What each mutation does in an antibody against a DUF3892 domain-containing protein

Target, a DUF3892 domain-containing protein: MSERKQISCINKNDRSSAYERIASVGGTHNGLRWKLSLSTAILAIENKTSSFYTSVGGHVRNVIVSTRNGVKYLKTEADHDTPDNLLSLPECP
Starting antibody, HC and LC, each numbered sequentially from its own first residue: VH: QVQLVESGGGVVQPGRSLRLSCAASGFTYYNNYEHWVRQAPGKGLEWVAVIIQFVNLKSYIESVKGRFTISRDNSKNTLYLQMNSLRVEDTAVYYCALSRETAGQSLDNWGQGTLVTVSS VL: DVVMTQSPLSLAVTLGQPASISCRSTQSVKQLRDPDRLNWFQQRPGQSPRRLIYKISNRASGVPDRFSGSESGTDFTLKISRVEAEDVGLYYCMQDDILPLTFGQGTKVEIK

Everything below, structures and binding effects alike, is computed rather than measured, so experiments may well disagree.

1. Let's talk about LC Ile98 to Glu. The model says it doesn't change binding to the target. Position 98 is in CDR-L3, where the parent Ile98 only grazes the target's Ser39, and Glu98 does the same. Elsewhere, HC Leu57 picks up a contact with the target's Asn47, while the backbone of LC Val29 loses its hydrogen bond to the target's Arg15. Swapping a greasy side chain for a charged one probably costs little here because the residue sits at the edge of the interface. The parent sequence stays as it was.

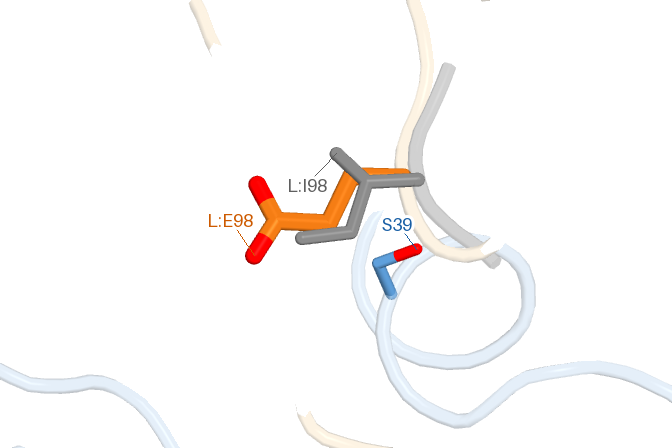
Close-up of LC Ile98 to Glu, with the old side chain in gray, the new one in orange and the target's Ser39 in blue. In every panel, a dashed line is a polar contact in that particular model; the text counts only contacts that most of the models share.

2. HC Asn32 to Tyr is expected to leave binding as is. This residue is in CDR-H1, but neither Asn32 nor Tyr32 makes a lasting contact with the target. The one difference is again HC Leu57 reaching the target's Asn47. A large aromatic ring has little to offer if it has nothing to lean on, which is likely the case here. The mutation is not carried forward.

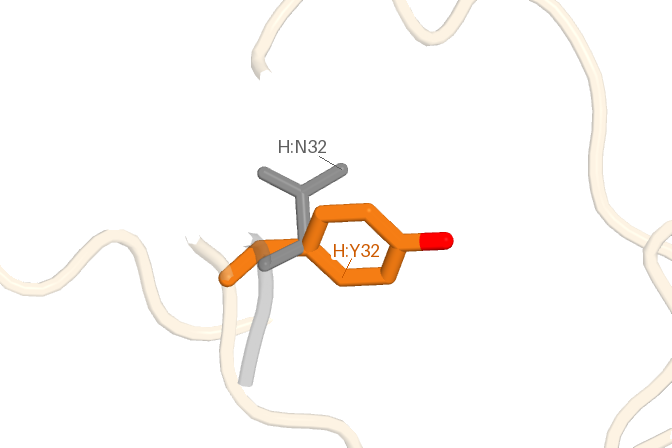
Close-up of HC Asn32 to Tyr, where no target residue is close enough to be drawn.

3. Per the model, binding after HC Phe54 to Gln, relative to the parent sequence, moves downward. Phe54 is in CDR-H2, and its ring rests against the target's Lys5, His29 and Trp34. Gln54 keeps the backbone hydrogen bond to Lys5 but loses all of that side-chain contact. HC Asn31 also lets go of Trp34, and HC Val55 gains a contact with the target's Leu36 that doesn't make up the difference. The likely reason is that a polar side chain can't replace an aromatic one beside Trp34. The parent keeps Phe54.

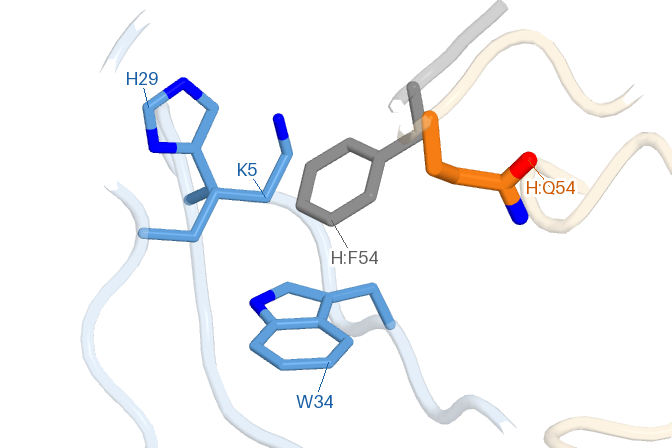
Close-up of HC Phe54 to Gln, with the target's Lys5, His29 and Trp34.

4. Let's talk about LC Ile98 to Ala. It isn't predicted to change binding to the target. This is the CDR-L3 position from the first design, now cut down to a small side chain. Ala98 brushes the target's Ser39 as lightly as Ile98 does, and no other contact changes. Since both a charged and a very small residue are tolerated, the side chain here seems to contribute little. Ile98 stays in the parent.

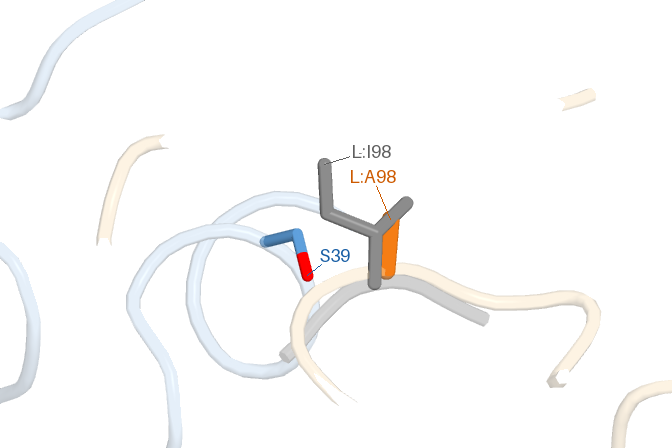
Close-up of LC Ile98 to Ala, with the target's Ser39.

5. HC Phe54 to Lys is expected to weaken binding, and by a large margin. As with Gln, the backbone hydrogen bond to the target's Lys5 survives, and the side-chain contacts with Lys5, His29 and Trp34 disappear. HC Val55 again touches the target's Leu36, without rescuing the design. Losing the aromatic ring hurts in both cases, and Lys probably does more damage than Gln because it adds a positive charge close to the target's own Lys5. Phe54 remains.

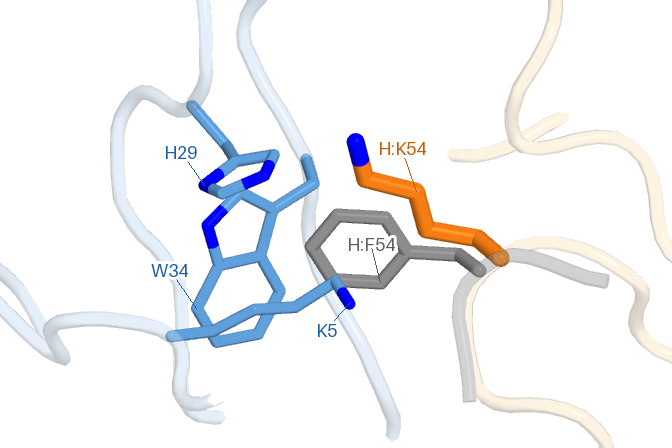
Close-up of HC Phe54 to Lys, with the target's Lys5, His29 and Trp34.

6. Per the model, binding after HC Asn56 to Pro, relative to the parent sequence, moves downward. Asn56, in CDR-H2, has a hydrogen bond to the target's Ser2. Pro56 loses it and makes a backbone hydrogen bond to the target's Thr49 instead. Next door, the backbone of HC Val55 switches its hydrogen bond from Thr49 to Lys5, and its side chain trades Ser50 for Leu36. HC Tyr30 gains contact with the target's Arg33, while the LC Val29 backbone bond to Arg15 goes. Proline is rigid, so it may be forcing this loop out of a shape that suits the target. Asn56 is kept.

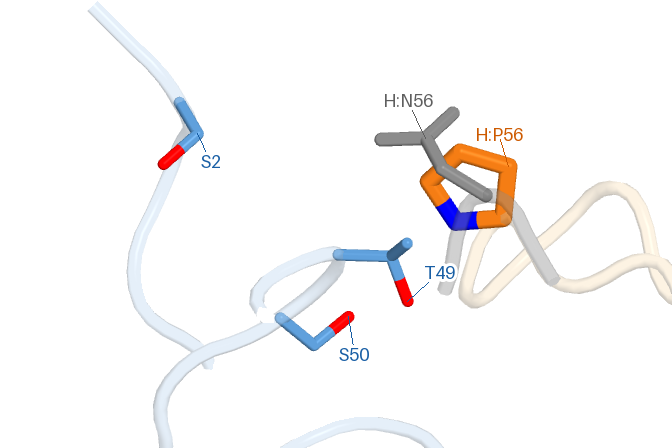
Close-up of HC Asn56 to Pro, with the target's Ser2, Thr49 and Ser50.

7. Let's talk about HC Thr102 to Trp. The prediction is that it doesn't change binding to the target. Thr102 is in CDR-H3 and rests against the target's Trp34. Trp102 covers much more, touching Arg33, Trp34, Lys35 and Pro93. That is a clear gain in contact with no gain in predicted binding, and the contacts alone don't say what cancels it. The parent sequence keeps Thr102.

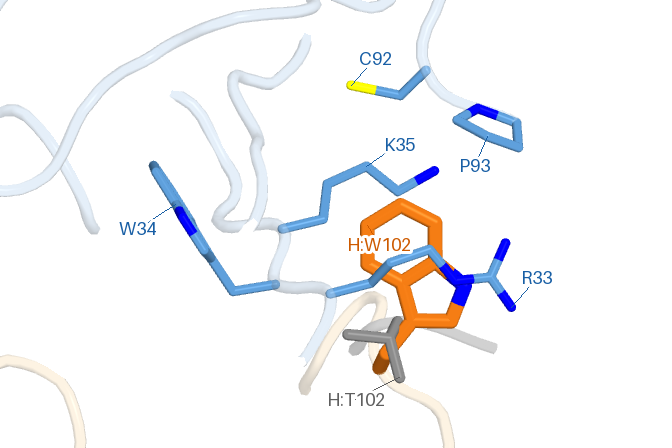
Close-up of HC Thr102 to Trp, with the target's Arg33, Trp34, Lys35, Cys92 and Pro93.

8. HC Arg100 to Asn is expected to improve binding. The residue is in CDR-H3, and neither Arg100 nor Asn100 has a steady contact with the target. The only listed change is HC Leu57 meeting the target's Asn47, and the same contact appears with LC Glu98 and HC Tyr32 without any benefit. So the contacts don't explain this one. Losing a positive charge near a target surface that carries Arg33 and Lys35 may help, but that is a guess. Asn100 is carried forward, and the parent sequence now includes it.

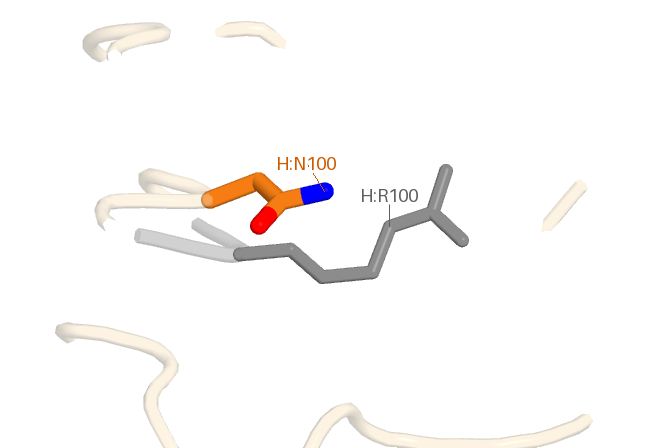
Close-up of HC Arg100 to Asn, where no target residue is close enough to be drawn.

9. Per the model, binding after HC Thr102 to Val, relative to the parent sequence, moves neither up nor down. In the new parent, Thr102 leans on the target's Arg33. Val102 keeps that contact and adds Trp34. Val is about the same size as Thr but greasier, and the change in polarity seems to matter little at this spot. Thr102 stays.

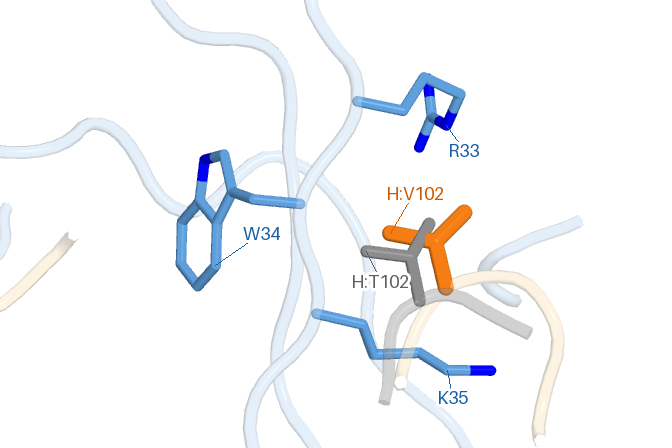
Close-up of HC Thr102 to Val, with the target's Arg33, Trp34 and Lys35.

10. Let's talk about LC Lys30 to Asp. By the model's estimate, it doesn't change binding to the target. Lys30 is in CDR-L1 and has only a glancing contact with the target's Val71, while Asp30 has an equally faint one with Gly70. Even a full reversal of charge goes unnoticed, probably because the side chain is barely involved. Lys30 stays in the parent.

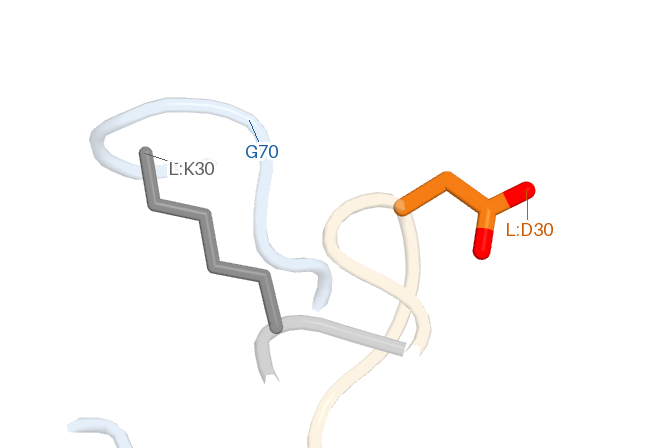
Close-up of LC Lys30 to Asp, the old binder laid onto the new pose, with the target's Gly70.

11. HC Ile52 to Thr is expected to weaken binding. Ile52 is in CDR-H2 and makes only slight contact with the target's Thr40, and Thr52 makes no more. What does change is nearby: HC Leu57 loses its contact with the target's Asn47. Ile52 may matter mostly as greasy bulk supporting its own loop, which the more polar Thr supplies less well. The direct contacts can't confirm that. Ile52 is kept.

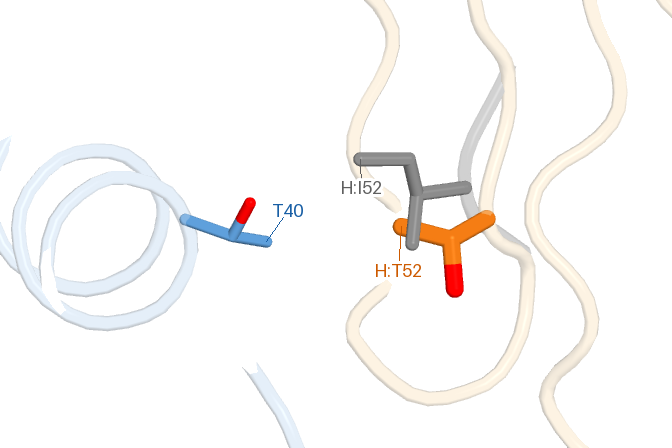
Close-up of HC Ile52 to Thr, with the target's Thr40.

12. Per the model, binding after HC Asn31 to Arg, relative to the parent sequence, moves downward. Asn31, in CDR-H1, sits against the target's Trp34. Arg31 is longer and charged, yet ends up with no steady contact at all. With Arg33 and Lys35 on either side of Trp34 in the target's sequence, another positive charge is probably unwelcome here. Asn31 remains in the parent.

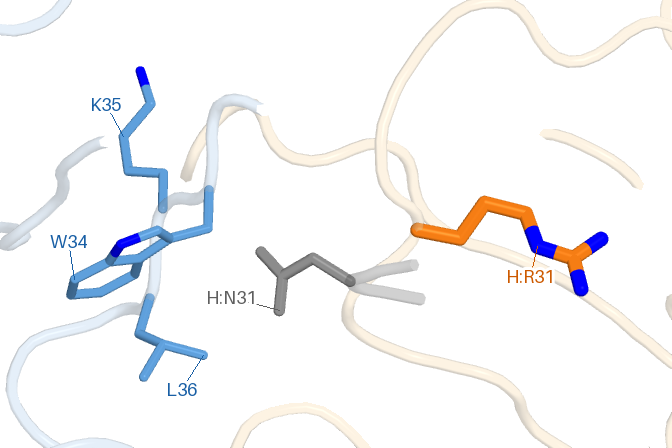
Close-up of HC Asn31 to Arg, with the target's Trp34, Lys35 and Leu36.

13. Let's talk about HC Leu57 to Asn. It is predicted to hurt binding to the target. Leu57 is in CDR-H2 and nestles against the target's Leu43 and Asn47. Asn57 trades both of those contacts for one hydrogen bond to Asn47. The likely problem is that a polar side chain gives up the greasy contact with Leu43, and one hydrogen bond doesn't pay for it. Leu57 stays.

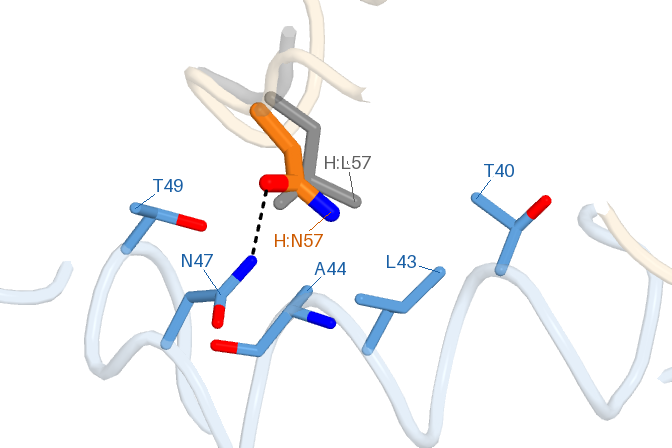
Close-up of HC Leu57 to Asn, with the target's Thr40, Leu43, Ala44, Asn47 and Thr49.

14. HC Thr102 to Ile is expected to leave binding as is. As with Val, the contact with the target's Arg33 holds and one with Trp34 is added. Ile is larger and greasier than Thr, but the extra surface again buys nothing in the prediction. Thr, Val, Ile and Trp all come out about level at this CDR-H3 position, so it looks tolerant. The parent sequence is unchanged.

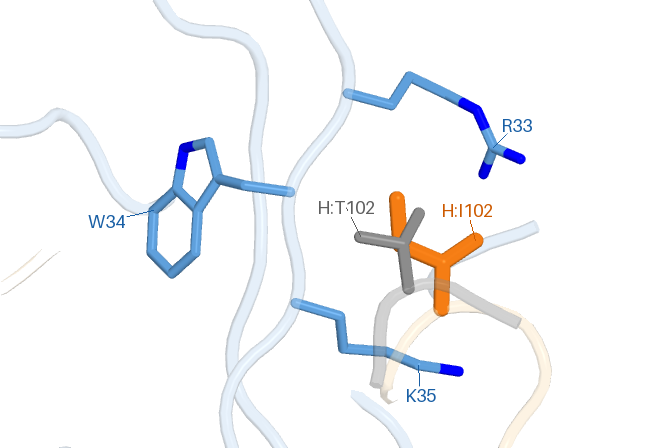
Close-up of HC Thr102 to Ile, with the target's Arg33, Trp34 and Lys35.

15. Per the model, binding after HC Leu57 to Gln, relative to the parent sequence, moves downward. On paper, Gln57 looks busier than Leu57: it touches the target's Leu43, Ala44 and Asn47, and adds hydrogen bonds to Asn47 and Thr49. The prediction still worsens, as it does with Asn. The shared feature is polarity, so burying a polar side chain beside Leu43 probably costs more than the new hydrogen bonds return. Leu57 is kept.

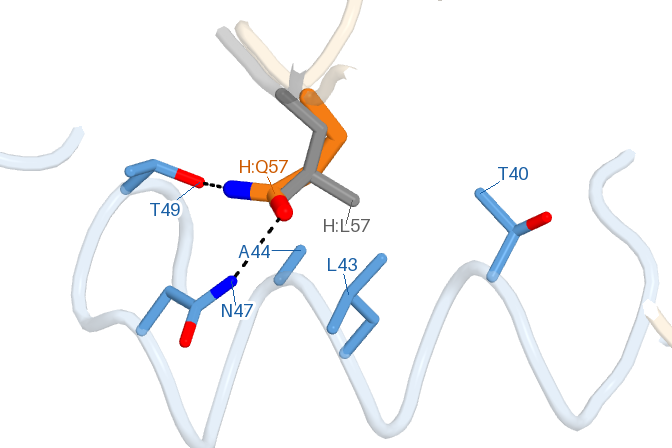
Close-up of HC Leu57 to Gln, with the target's Thr40, Leu43, Ala44, Asn47 and Thr49.

16. Let's talk about LC Arg33 to Tyr. The model predicts that it helps binding to the target. Arg33, in CDR-L1, touches the target's Leu38 and Lys72, with a backbone hydrogen bond to Asn13 and a side-chain one to the backbone of Lys72. Tyr33 loses both hydrogen bonds, keeps the Leu38 and Lys72 contacts, and adds Ser39 and Ile42. An aromatic ring probably suits the greasy Leu38 and Ile42 better than a charged side chain does. Tyr33 is carried forward and joins HC Asn100 in the parent sequence.

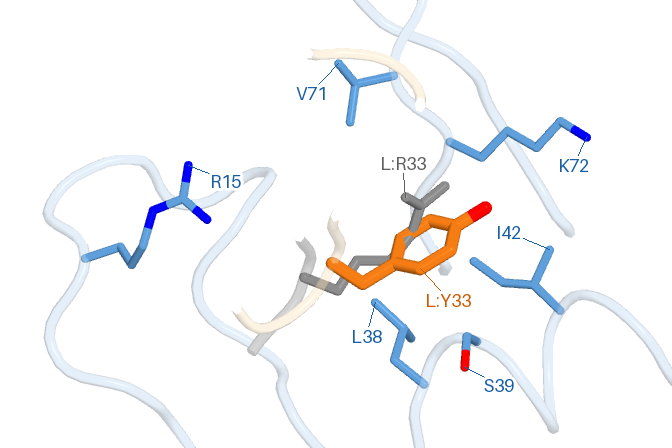
Close-up of LC Arg33 to Tyr, with the target's Arg15, Leu38, Ser39, Ile42, Val71 and Lys72.

17. HC Tyr30 to Phe is expected to leave binding as is. Tyr30, in CDR-H1, rests on the target's Leu32 and has a side-chain hydrogen bond to the backbone of His29. Phe30 has no hydroxyl, so that bond goes, but the ring now touches His29 and Trp34 as well as Leu32. The loss and the gain seem to balance. Tyr30 stays.

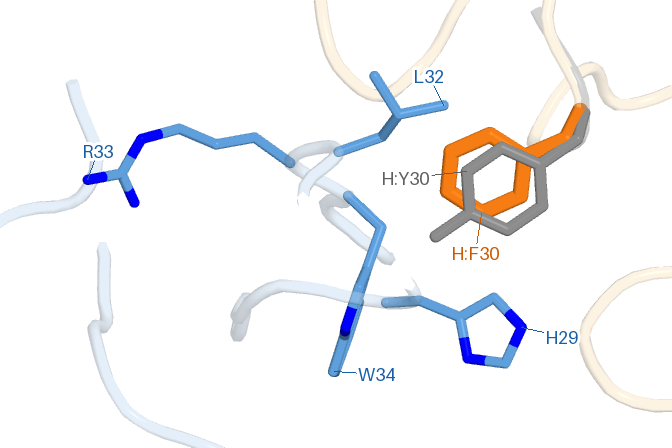
Close-up of HC Tyr30 to Phe, with the target's His29, Leu32, Arg33 and Trp34.

18. Per the model, binding after LC Lys30 to Leu, relative to the parent sequence, moves neither up nor down. Neither Lys30 nor Leu30 holds a steady contact with the target. A greasy residue does no better than the acidic Asp tried here earlier, which fits a side chain that sits outside the working interface. Lys30 is kept.

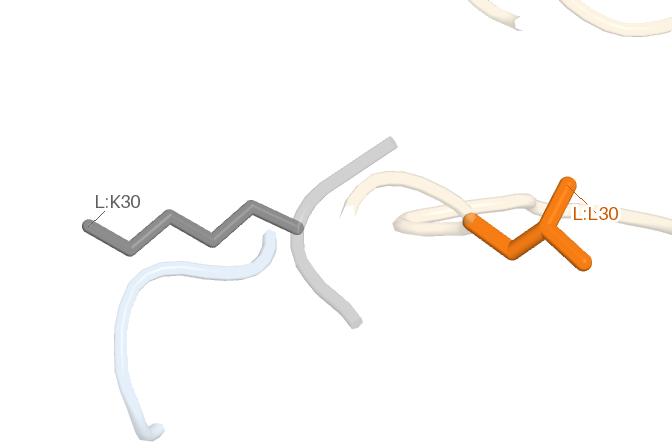
Close-up of LC Lys30 to Leu, the old binder laid onto the new pose, where no target residue is close enough to be drawn.

The best design overall is therefore the starting antibody with two mutations, HC Arg100 to Asn and LC Arg33 to Tyr. It is predicted to bind far better than the start, and the model is confident in its interface.

Final antibody, HC and LC: VH: QVQLVESGGGVVQPGRSLRLSCAASGFTYYNNYEHWVRQAPGKGLEWVAVIIQFVNLKSYIESVKGRFTISRDNSKNTLYLQMNSLRVEDTAVYYCALSNETAGQSLDNWGQGTLVTVSS VL: DVVMTQSPLSLAVTLGQPASISCRSTQSVKQLYDPDRLNWFQQRPGQSPRRLIYKISNRASGVPDRFSGSESGTDFTLKISRVEAEDVGLYYCMQDDILPLTFGQGTKVEIK

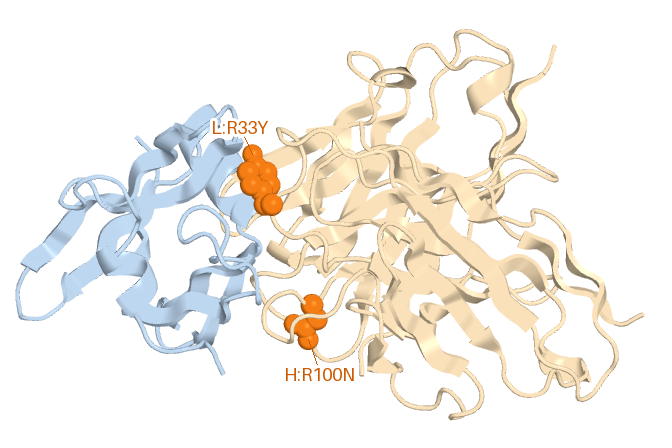
The whole final complex, with the target in pale blue, the binder in pale orange and the side chains that differ from the start as orange spheres.

So what does this target want from a binder? The predictions favor greasy and aromatic side chains at a few key places. HC 54 should be aromatic, to sit against the target's Lys5, His29 and Trp34; Gln is worse there and Lys far worse. HC 57 should be greasy, to meet Leu43, since Asn and Gln both lose ground despite their hydrogen bonds. LC 33 favors Tyr over Arg, next to Leu38 and Ile42. HC 30 works equally well as Tyr or Phe.

Other positions call for restraint. HC 31 does better as Asn than as Arg beside Trp34, HC 52 better as Ile than as Thr, and HC 56 better as Asn than as Pro, though each rests on a single substitution. HC 100 favors Asn over Arg for reasons the contacts don't show. HC 32, HC 102, LC 30 and LC 98 tolerate everything tried, so they are poor places to look for large gains.

The things to avoid are extra positive charge near Lys5 and Trp34, polar side chains against Leu43, and judging a design by its number of contacts: Trp at HC 102 and Gln at HC 57 both add contacts without any predicted benefit.